Designing a nanobody against a 4-oxalocrotonate tautomerase-like protein

The target was a 4-oxalocrotonate tautomerase-like domain-containing protein from Streptomycetaceae, and its sequence here may represent a single domain. The site comprised a loop near the N-terminus and several helical and loop residues toward the C-terminus.

Target sequence: MPHIHIRHYPRDFTAEQLRAIDEAVTAAVTKTFATGEDTVSISVEPVSPEDWEAQVLSEIAARPDLLVKRPGYLNES

Starting nanobody: QVQLQESGGGLVQPGGSLRLSCAASGSTSSVIMYGWYRQPPGKQREWVATIFKNGSTEYADSVKGRFAISRDNAKNTVYLQMNDLKPEDTAVYYCNAMRLYGSSWGQGTQVTVSS

Predicted starting complex, target first:
Amino acid sequence: MPHIHIRHYPRDFTAEQLRAIDEAVTAAVTKTFATGEDTVSISVEPVSPEDWEAQVLSEIAARPDLLVKRPGYLNES
Amino acid sequence: QVQLQESGGGLVQPGGSLRLSCAASGSTSSVIMYGWYRQPPGKQREWVATIFKNGSTEYADSVKGRFAISRDNAKNTVYLQMNDLKPEDTAVYYCNAMRLYGSSWGQGTQVTVSS
């Protein structure tokens, strides 16, 4: 029973945009887990940018073994 | 230790433009991202824009399309181009430099948009 918690920089989502997130994420997760849609839960949480290091980057640094995709913004351009 | 100094604030009419500068000095190679924040009169500080180490940018919805953040690595300077200014943009603007395990703030520069 997967739960997906999405944290992001502040922005306003419309109901249509939230439905688009639900549809895309649910489809990807149900396919990969070979599970039904009823087992999936999704939360969307805005994080203040000044809290981003403490809440997001610290987690990435603490458990790099869990990281599936490294954010490109941490690389030199 | 990173030190930040903002400049370029002032009084401008609605619809006008200003460019803010943030000169960074010290251990600037350790900075992951630079940001602009603002504190309107009587309100809490709010995020405006961020520029990341790879050059990508993010904006608050209220300024998207009107403001542009950029940086000049040779000068260690971050800019905020503010166009189509509105009275609600009136605030003290702060530069922030974020490193892993901490950040540094500038002293702020006043922007006043008044007819």

Binding was never measured; all structures and outcomes came from a structure prediction model. Each variant was compared with the baseline, meaning the best design so far, and its mutations were kept only if it became the new baseline. The first baseline was the starting nanobody, which could not be placed reliably on the target. Residues belong to the nanobody unless identified as the target's.

T50S+N54D+S56N+L100F gave a poorer predicted binder. It combined three small polar substitutions in the CDR2 loop with an aromatic ring in CDR3. Neither design had a dependable pose, so contacts could not explain the difference.

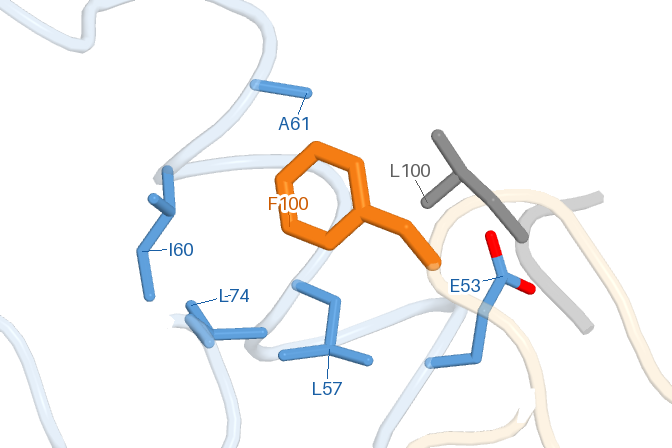
L100F is shown with the old side chain in gray, the new one in orange, and target residues including L57, A61 and L74 in blue. The close-ups each come from a single predicted structure, whose polar contacts are dashed; the discussion ignores those that don't recur across predictions.

With I32V, in CDR1, the modelled interface improved. The nanobody now took up a defined position, with V32 against target L74. Valine keeps the branched, nonpolar character of isoleucine but is one carbon smaller, so it may have fitted more easily beside that leucine. This variant became the baseline.

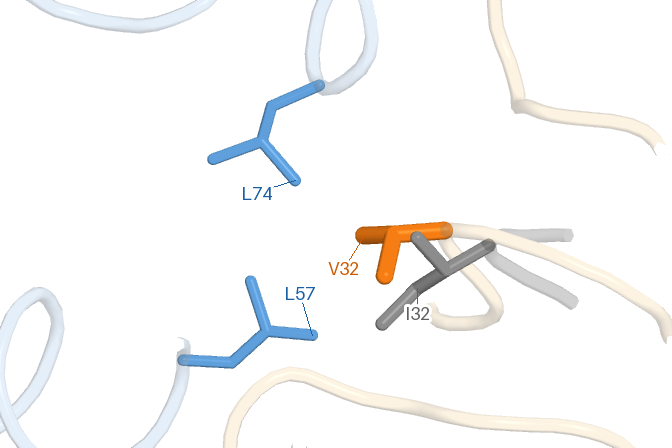
I32V is shown with target L57 and L74.

V32I+N54P+E58D+Y101L was predicted to bind far more weakly, and its placement was uncertain. In the baseline, N54 had hydrogen-bonded to the backbone of target G72 and used its own backbone to bond with target N75 and S77. Proline lacks a backbone NH and could have disturbed this arrangement. However, the variant also restored isoleucine and altered the residues touching target Y9 and A61, leaving no single cause.

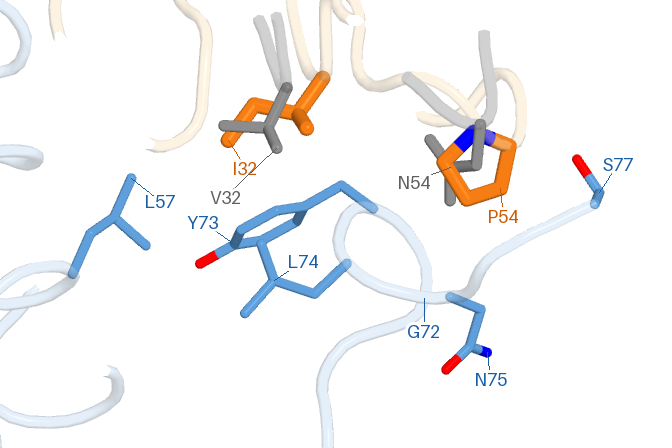
N54P and V32I are shown with target L57, G72, L74, N75 and S77.

The modelled interface deteriorated sharply with V32F+N54H+E58D+G102H, and no reliable pose remained. Rings replaced smaller residues at three contact points, including G102, whose backbone had bonded to target E53. Crowding was plausible, although the shortening of E58 beside target Y9 may also have mattered.

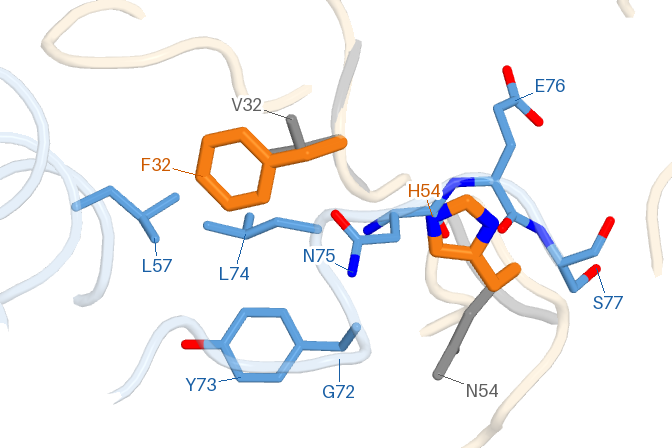
N54H and V32F are overlaid on the baseline pose near target L57 and G72 through S77.

M33W+F52V+R99E+L100Y was a much poorer predicted binder and could not be docked with confidence. M33 had rested against target W52 and Y73, F52 against target Y9 and Y73, and L100 against target L57 and L74. Resizing all three probably spoiled this hydrophobic fit, while R99E put a negative charge near target E53.

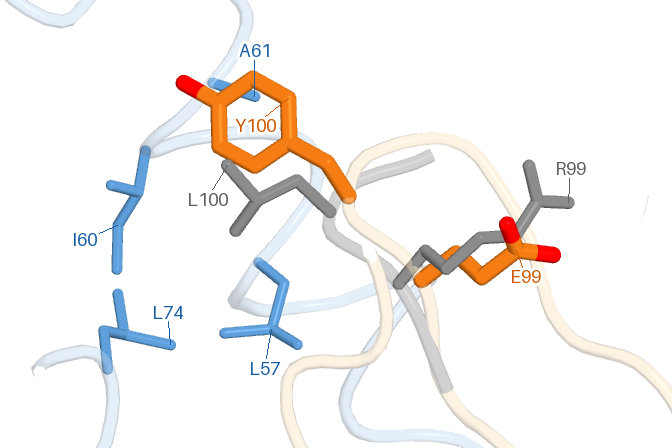
L100Y and R99E are overlaid on the baseline pose with target L57, I60, A61 and L74.

V32I+K53R+L100F+Y101S was predicted to bind more weakly, though it kept a defined pose. I32 only grazed target L74, and S101 lost the tyrosine's contact with target A61, which F100 now reached. R53 bonded to the backbone of target L74, but the hydrogen bonds from T50 to target Y9 and from N54 to target N75 disappeared. The losses apparently outweighed the gains.

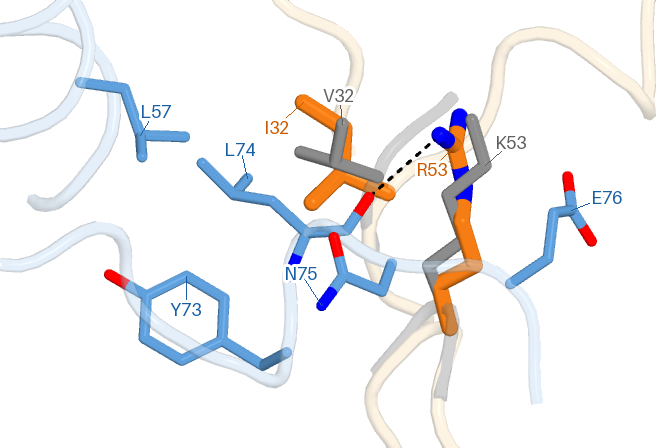
K53R and V32I are shown with target L57 and Y73 through E76.

With T50L+R99K+L100M+Y101M, the modelled interface deteriorated greatly and the pose became uncertain. Leucine could not supply the hydroxyl that T50 had offered target Y9. Flexible methionines may also have been poor substitutes for the CDR3 side chains lying on target L57, A61 and L74.

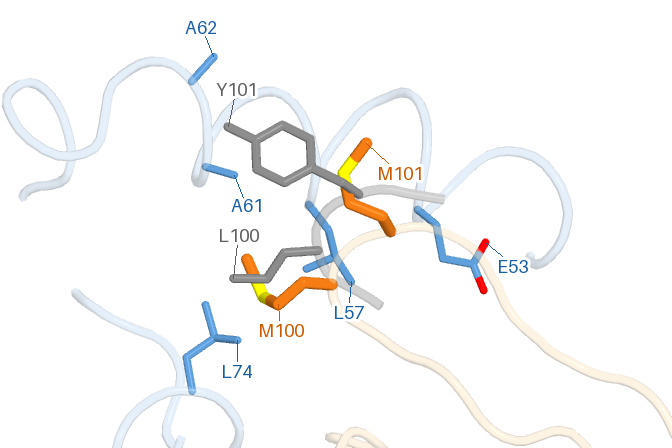
L100M and Y101M are shown with target E53, L57, A61, A62 and L74.

N54D alone made a poorer predicted binder. Aspartate merely brushed target G72 and Y73, and the hydrogen bonds of N54 were gone. Neighbouring K53 also lost its backbone bond to target Y73 and its packing against target L74. Replacing an amide with a carboxylate removes a hydrogen-bond donor, which seemed to loosen CDR2 in this sequence background.

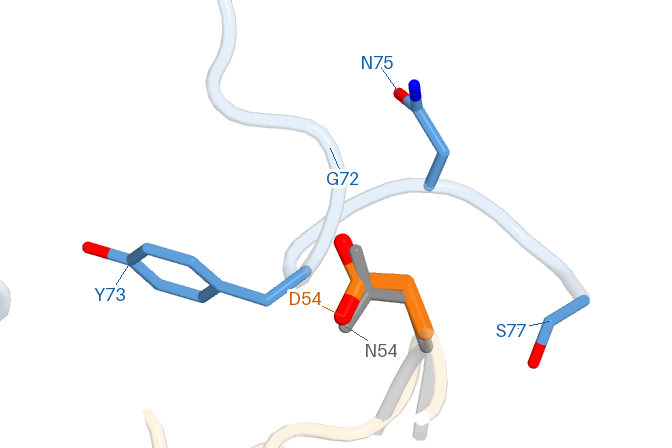
N54D is shown with target G72, Y73, N75 and S77.

R99T, in CDR3, was predicted to bind more tightly and was carried forward. Both side chains made only glancing contact with target E53 and L57, suggesting an indirect effect. M33 gained packing against target L57, and framework D61 no longer lay close to the like-charged target D12, although M98 lost contact with target W52 and L57. The smaller residue may have let the loop settle differently.

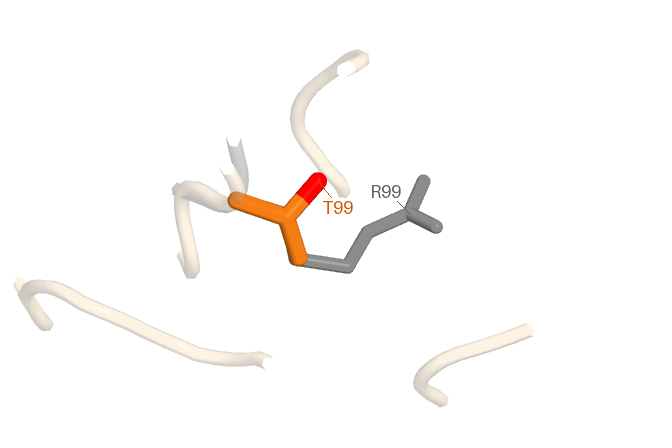
R99T is shown with no target residue near enough to be drawn.

G102S+S103T improved the modelled interface, and both mutations joined the baseline. The hydrogen bond to target E53 passed from the backbone of G102 to T103, where serine had made no consistent contact. Replacing glycine and adding a branched side chain may also have stiffened CDR3, but the two effects were not separated.

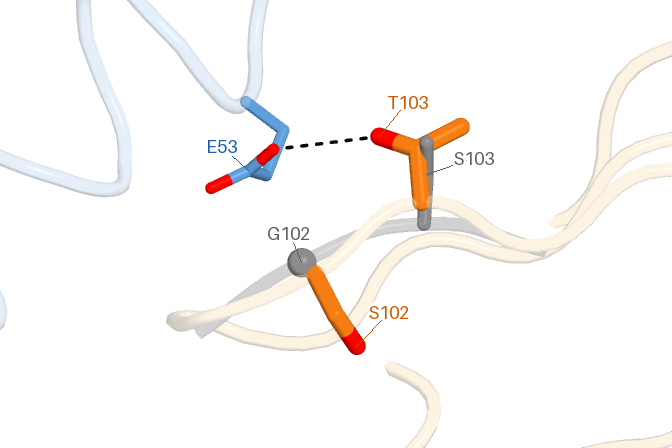
G102S and S103T are shown with target E53.

K53R left predicted binding essentially unchanged and was not retained. Lysine had lain along target L74, N75 and E76 while its backbone bonded to target Y73. Arginine, rich in hydrogen-bond donors, engaged the backbone of target Y73, L74 and N75. Any gain was perhaps offset by the loss of M33 packing against target L57 and of the N54 backbone bond to target N75.

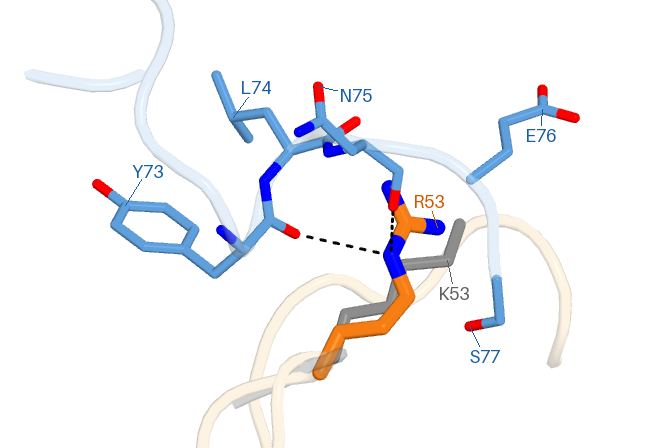
K53R is shown with target Y73 through S77.

F52L, in CDR2, was predicted to bind more weakly. Phenylalanine had touched both target Y9 and Y73, whereas leucine reached only the latter. M33 and K53 lost contacts too. Hydrophobicity alone therefore seemed insufficient, and the broad ring was probably needed to span the two tyrosines.

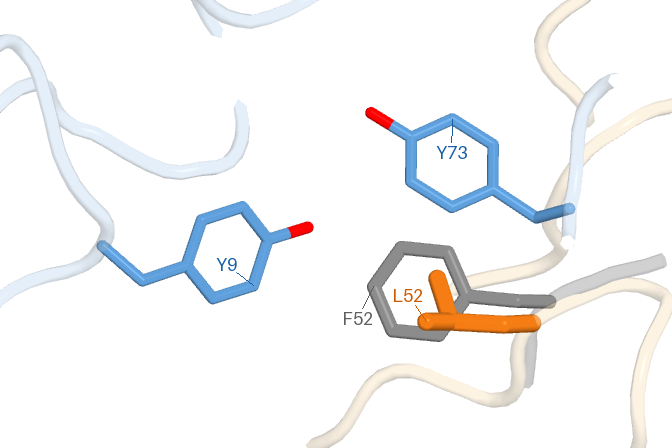
F52L is shown with target Y9 and Y73.

T99H produced a poorer predicted binder. Histidine, like threonine, scarcely met target E53 and L57, and N54 even gained a bond to the backbone of target G72. The contacts did not explain the result, although threonine had now outperformed two larger residues in direct comparisons.

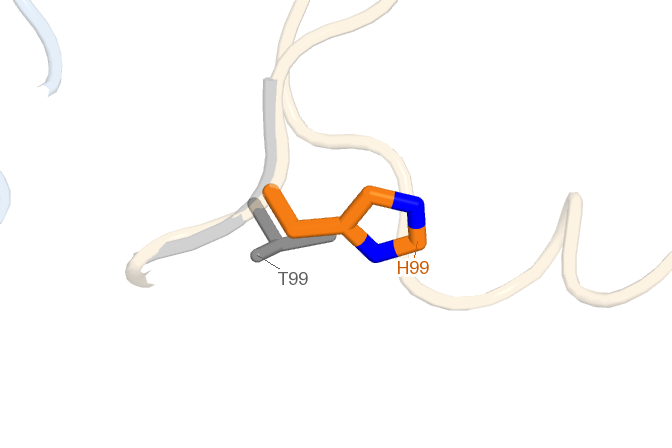
T99H is shown without target residues, as none lay close enough.

Under F52L+E58V, the modelled interface deteriorated severely. Leucine again failed to reach target Y9, V58 only skimmed the ring that glutamate had packed against, and T50 lost its hydrogen bond to the same tyrosine. The decline exceeded that of F52L alone, suggesting that E58 helped hold target Y9, at least once the phenylalanine was gone.

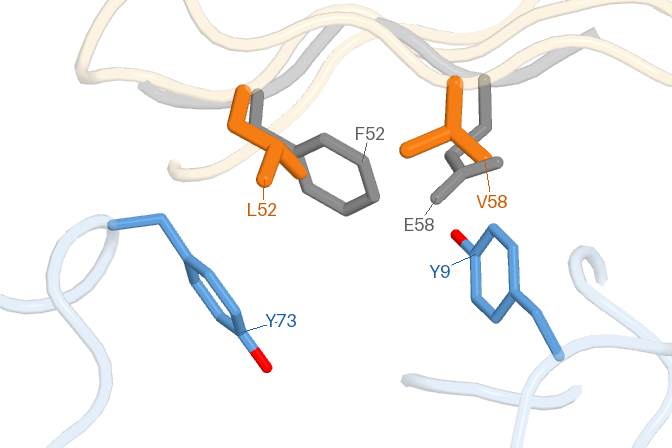
F52L and E58V are shown with target Y9 and Y73.

M33L+K53R+N54D+Y101T was a better predicted binder and became the baseline. R53 bonded to the backbone of target Y73 and L74, while D54 lay against target G72 and Y73 without the asparagine's hydrogen bonds. L33 and T101 made lighter contacts than their predecessors, but V32 gained packing against target Y73 and M98 against target W52. The improvement came despite D61 returning close to target D12. Since K53R alone had been neutral and N54D unfavourable in an earlier baseline, either their effects depended on context or the other mutations compensated.

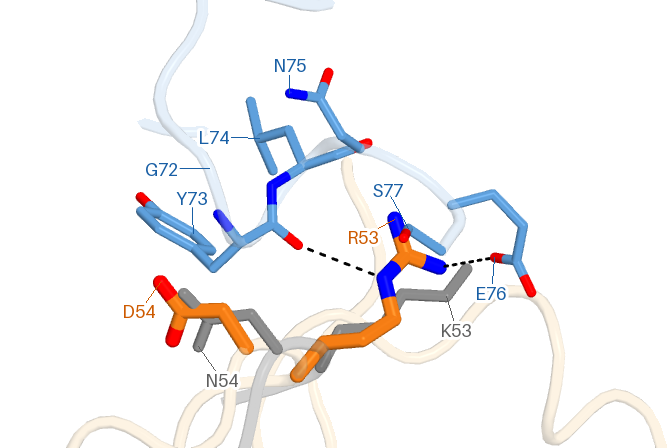
K53R and N54D are shown with target G72 through S77.

V32Q+L100D was predicted to bind much more weakly, with no trustworthy pose. V32 had covered target Y73 and L74, while L100 had packed against target L57 and L74 and shared a backbone hydrogen bond with target S58. An amide and a carboxylate are costly to remove from water, which probably made them unsuitable for this nonpolar patch.

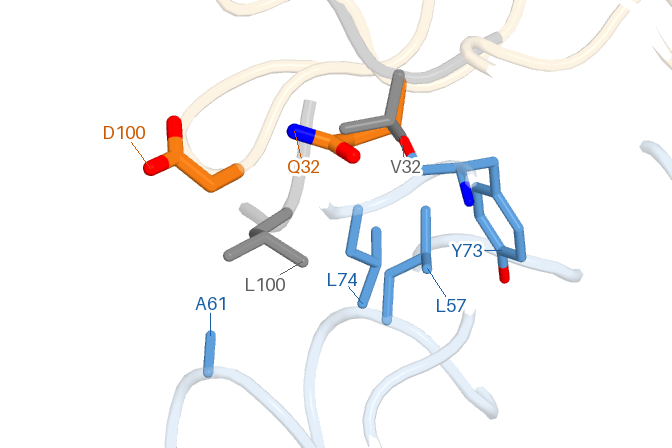
L100D and V32Q are overlaid on the baseline pose with target L57, A61, Y73 and L74.

R53P+E58L yielded a far poorer predicted binder whose position was unresolved. Proline could not reproduce the arginine's bonds to the backbone of target Y73 and L74. Leucine could not keep the salt bridge to target R11 that E58 by then made alongside its contact with target Y9. Either loss, or both, may have been responsible.

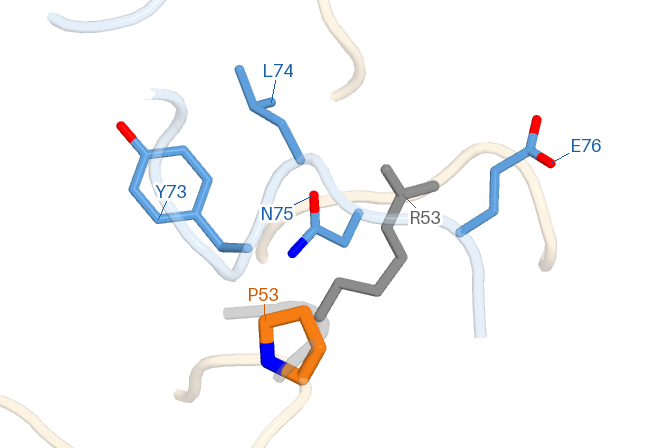
R53P is shown with target Y73, L74, N75 and E76.

The best design overall carried I32V+M33L+K53R+N54D+R99T+Y101T+G102S+S103T. It was a far better predicted binder than the starting nanobody, although confidence in its modelled interface was only moderate.

Final nanobody: QVQLQESGGGLVQPGGSLRLSCAASGSTSSVVLYGWYRQPPGKQREWVATIFRDGSTEYADSVKGRFAISRDNAKNTVYLQMNDLKPEDTAVYYCNAMTLTSTSWGQGTQVTVSS

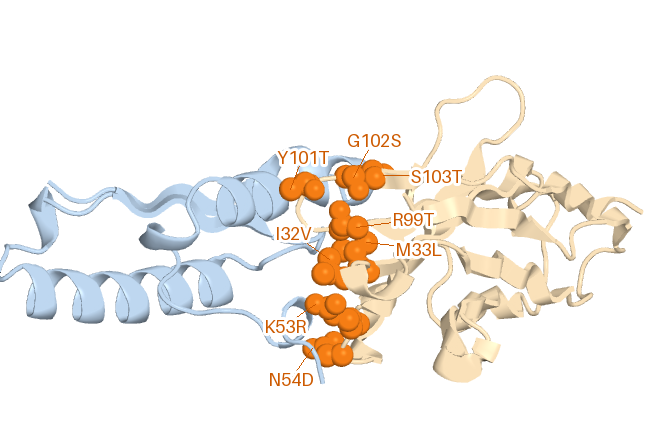
The final complex is shown with the target in pale blue, the nanobody in pale orange, and side chains that differ from the start as orange spheres.

Taken together, the predictions favoured compact hydrophobic coverage of target L57, Y73 and L74, supplied by V32 and L100. Around target Y9, they favoured the ring of F52, the hydroxyl of T50 and the long acidic side chain of E58, which also paired with target R11. The backbone of target Y73 and L74 was suited by lysine or arginine at nanobody position 53, and aspartate at position 54 was favoured only in combination with other mutations. In CDR3, the preferred arrangement was a small threonine at position 99 and the S102 and T103 pair beside target E53, with M98 packing nearby.

Framework residues completed the modelled interface, though none of them was varied: Y37, R45 and W105 gathered around target E50, and W47 lay against target Y9, P10 and P49. The predictions argued against replacing the ring at nanobody position 52 with a smaller aliphatic group. On the less direct evidence of combined mutations, they also disfavoured polar or charged residues at positions 32 and 100, proline at 53 or 54, and nonpolar replacements for T50 or E58.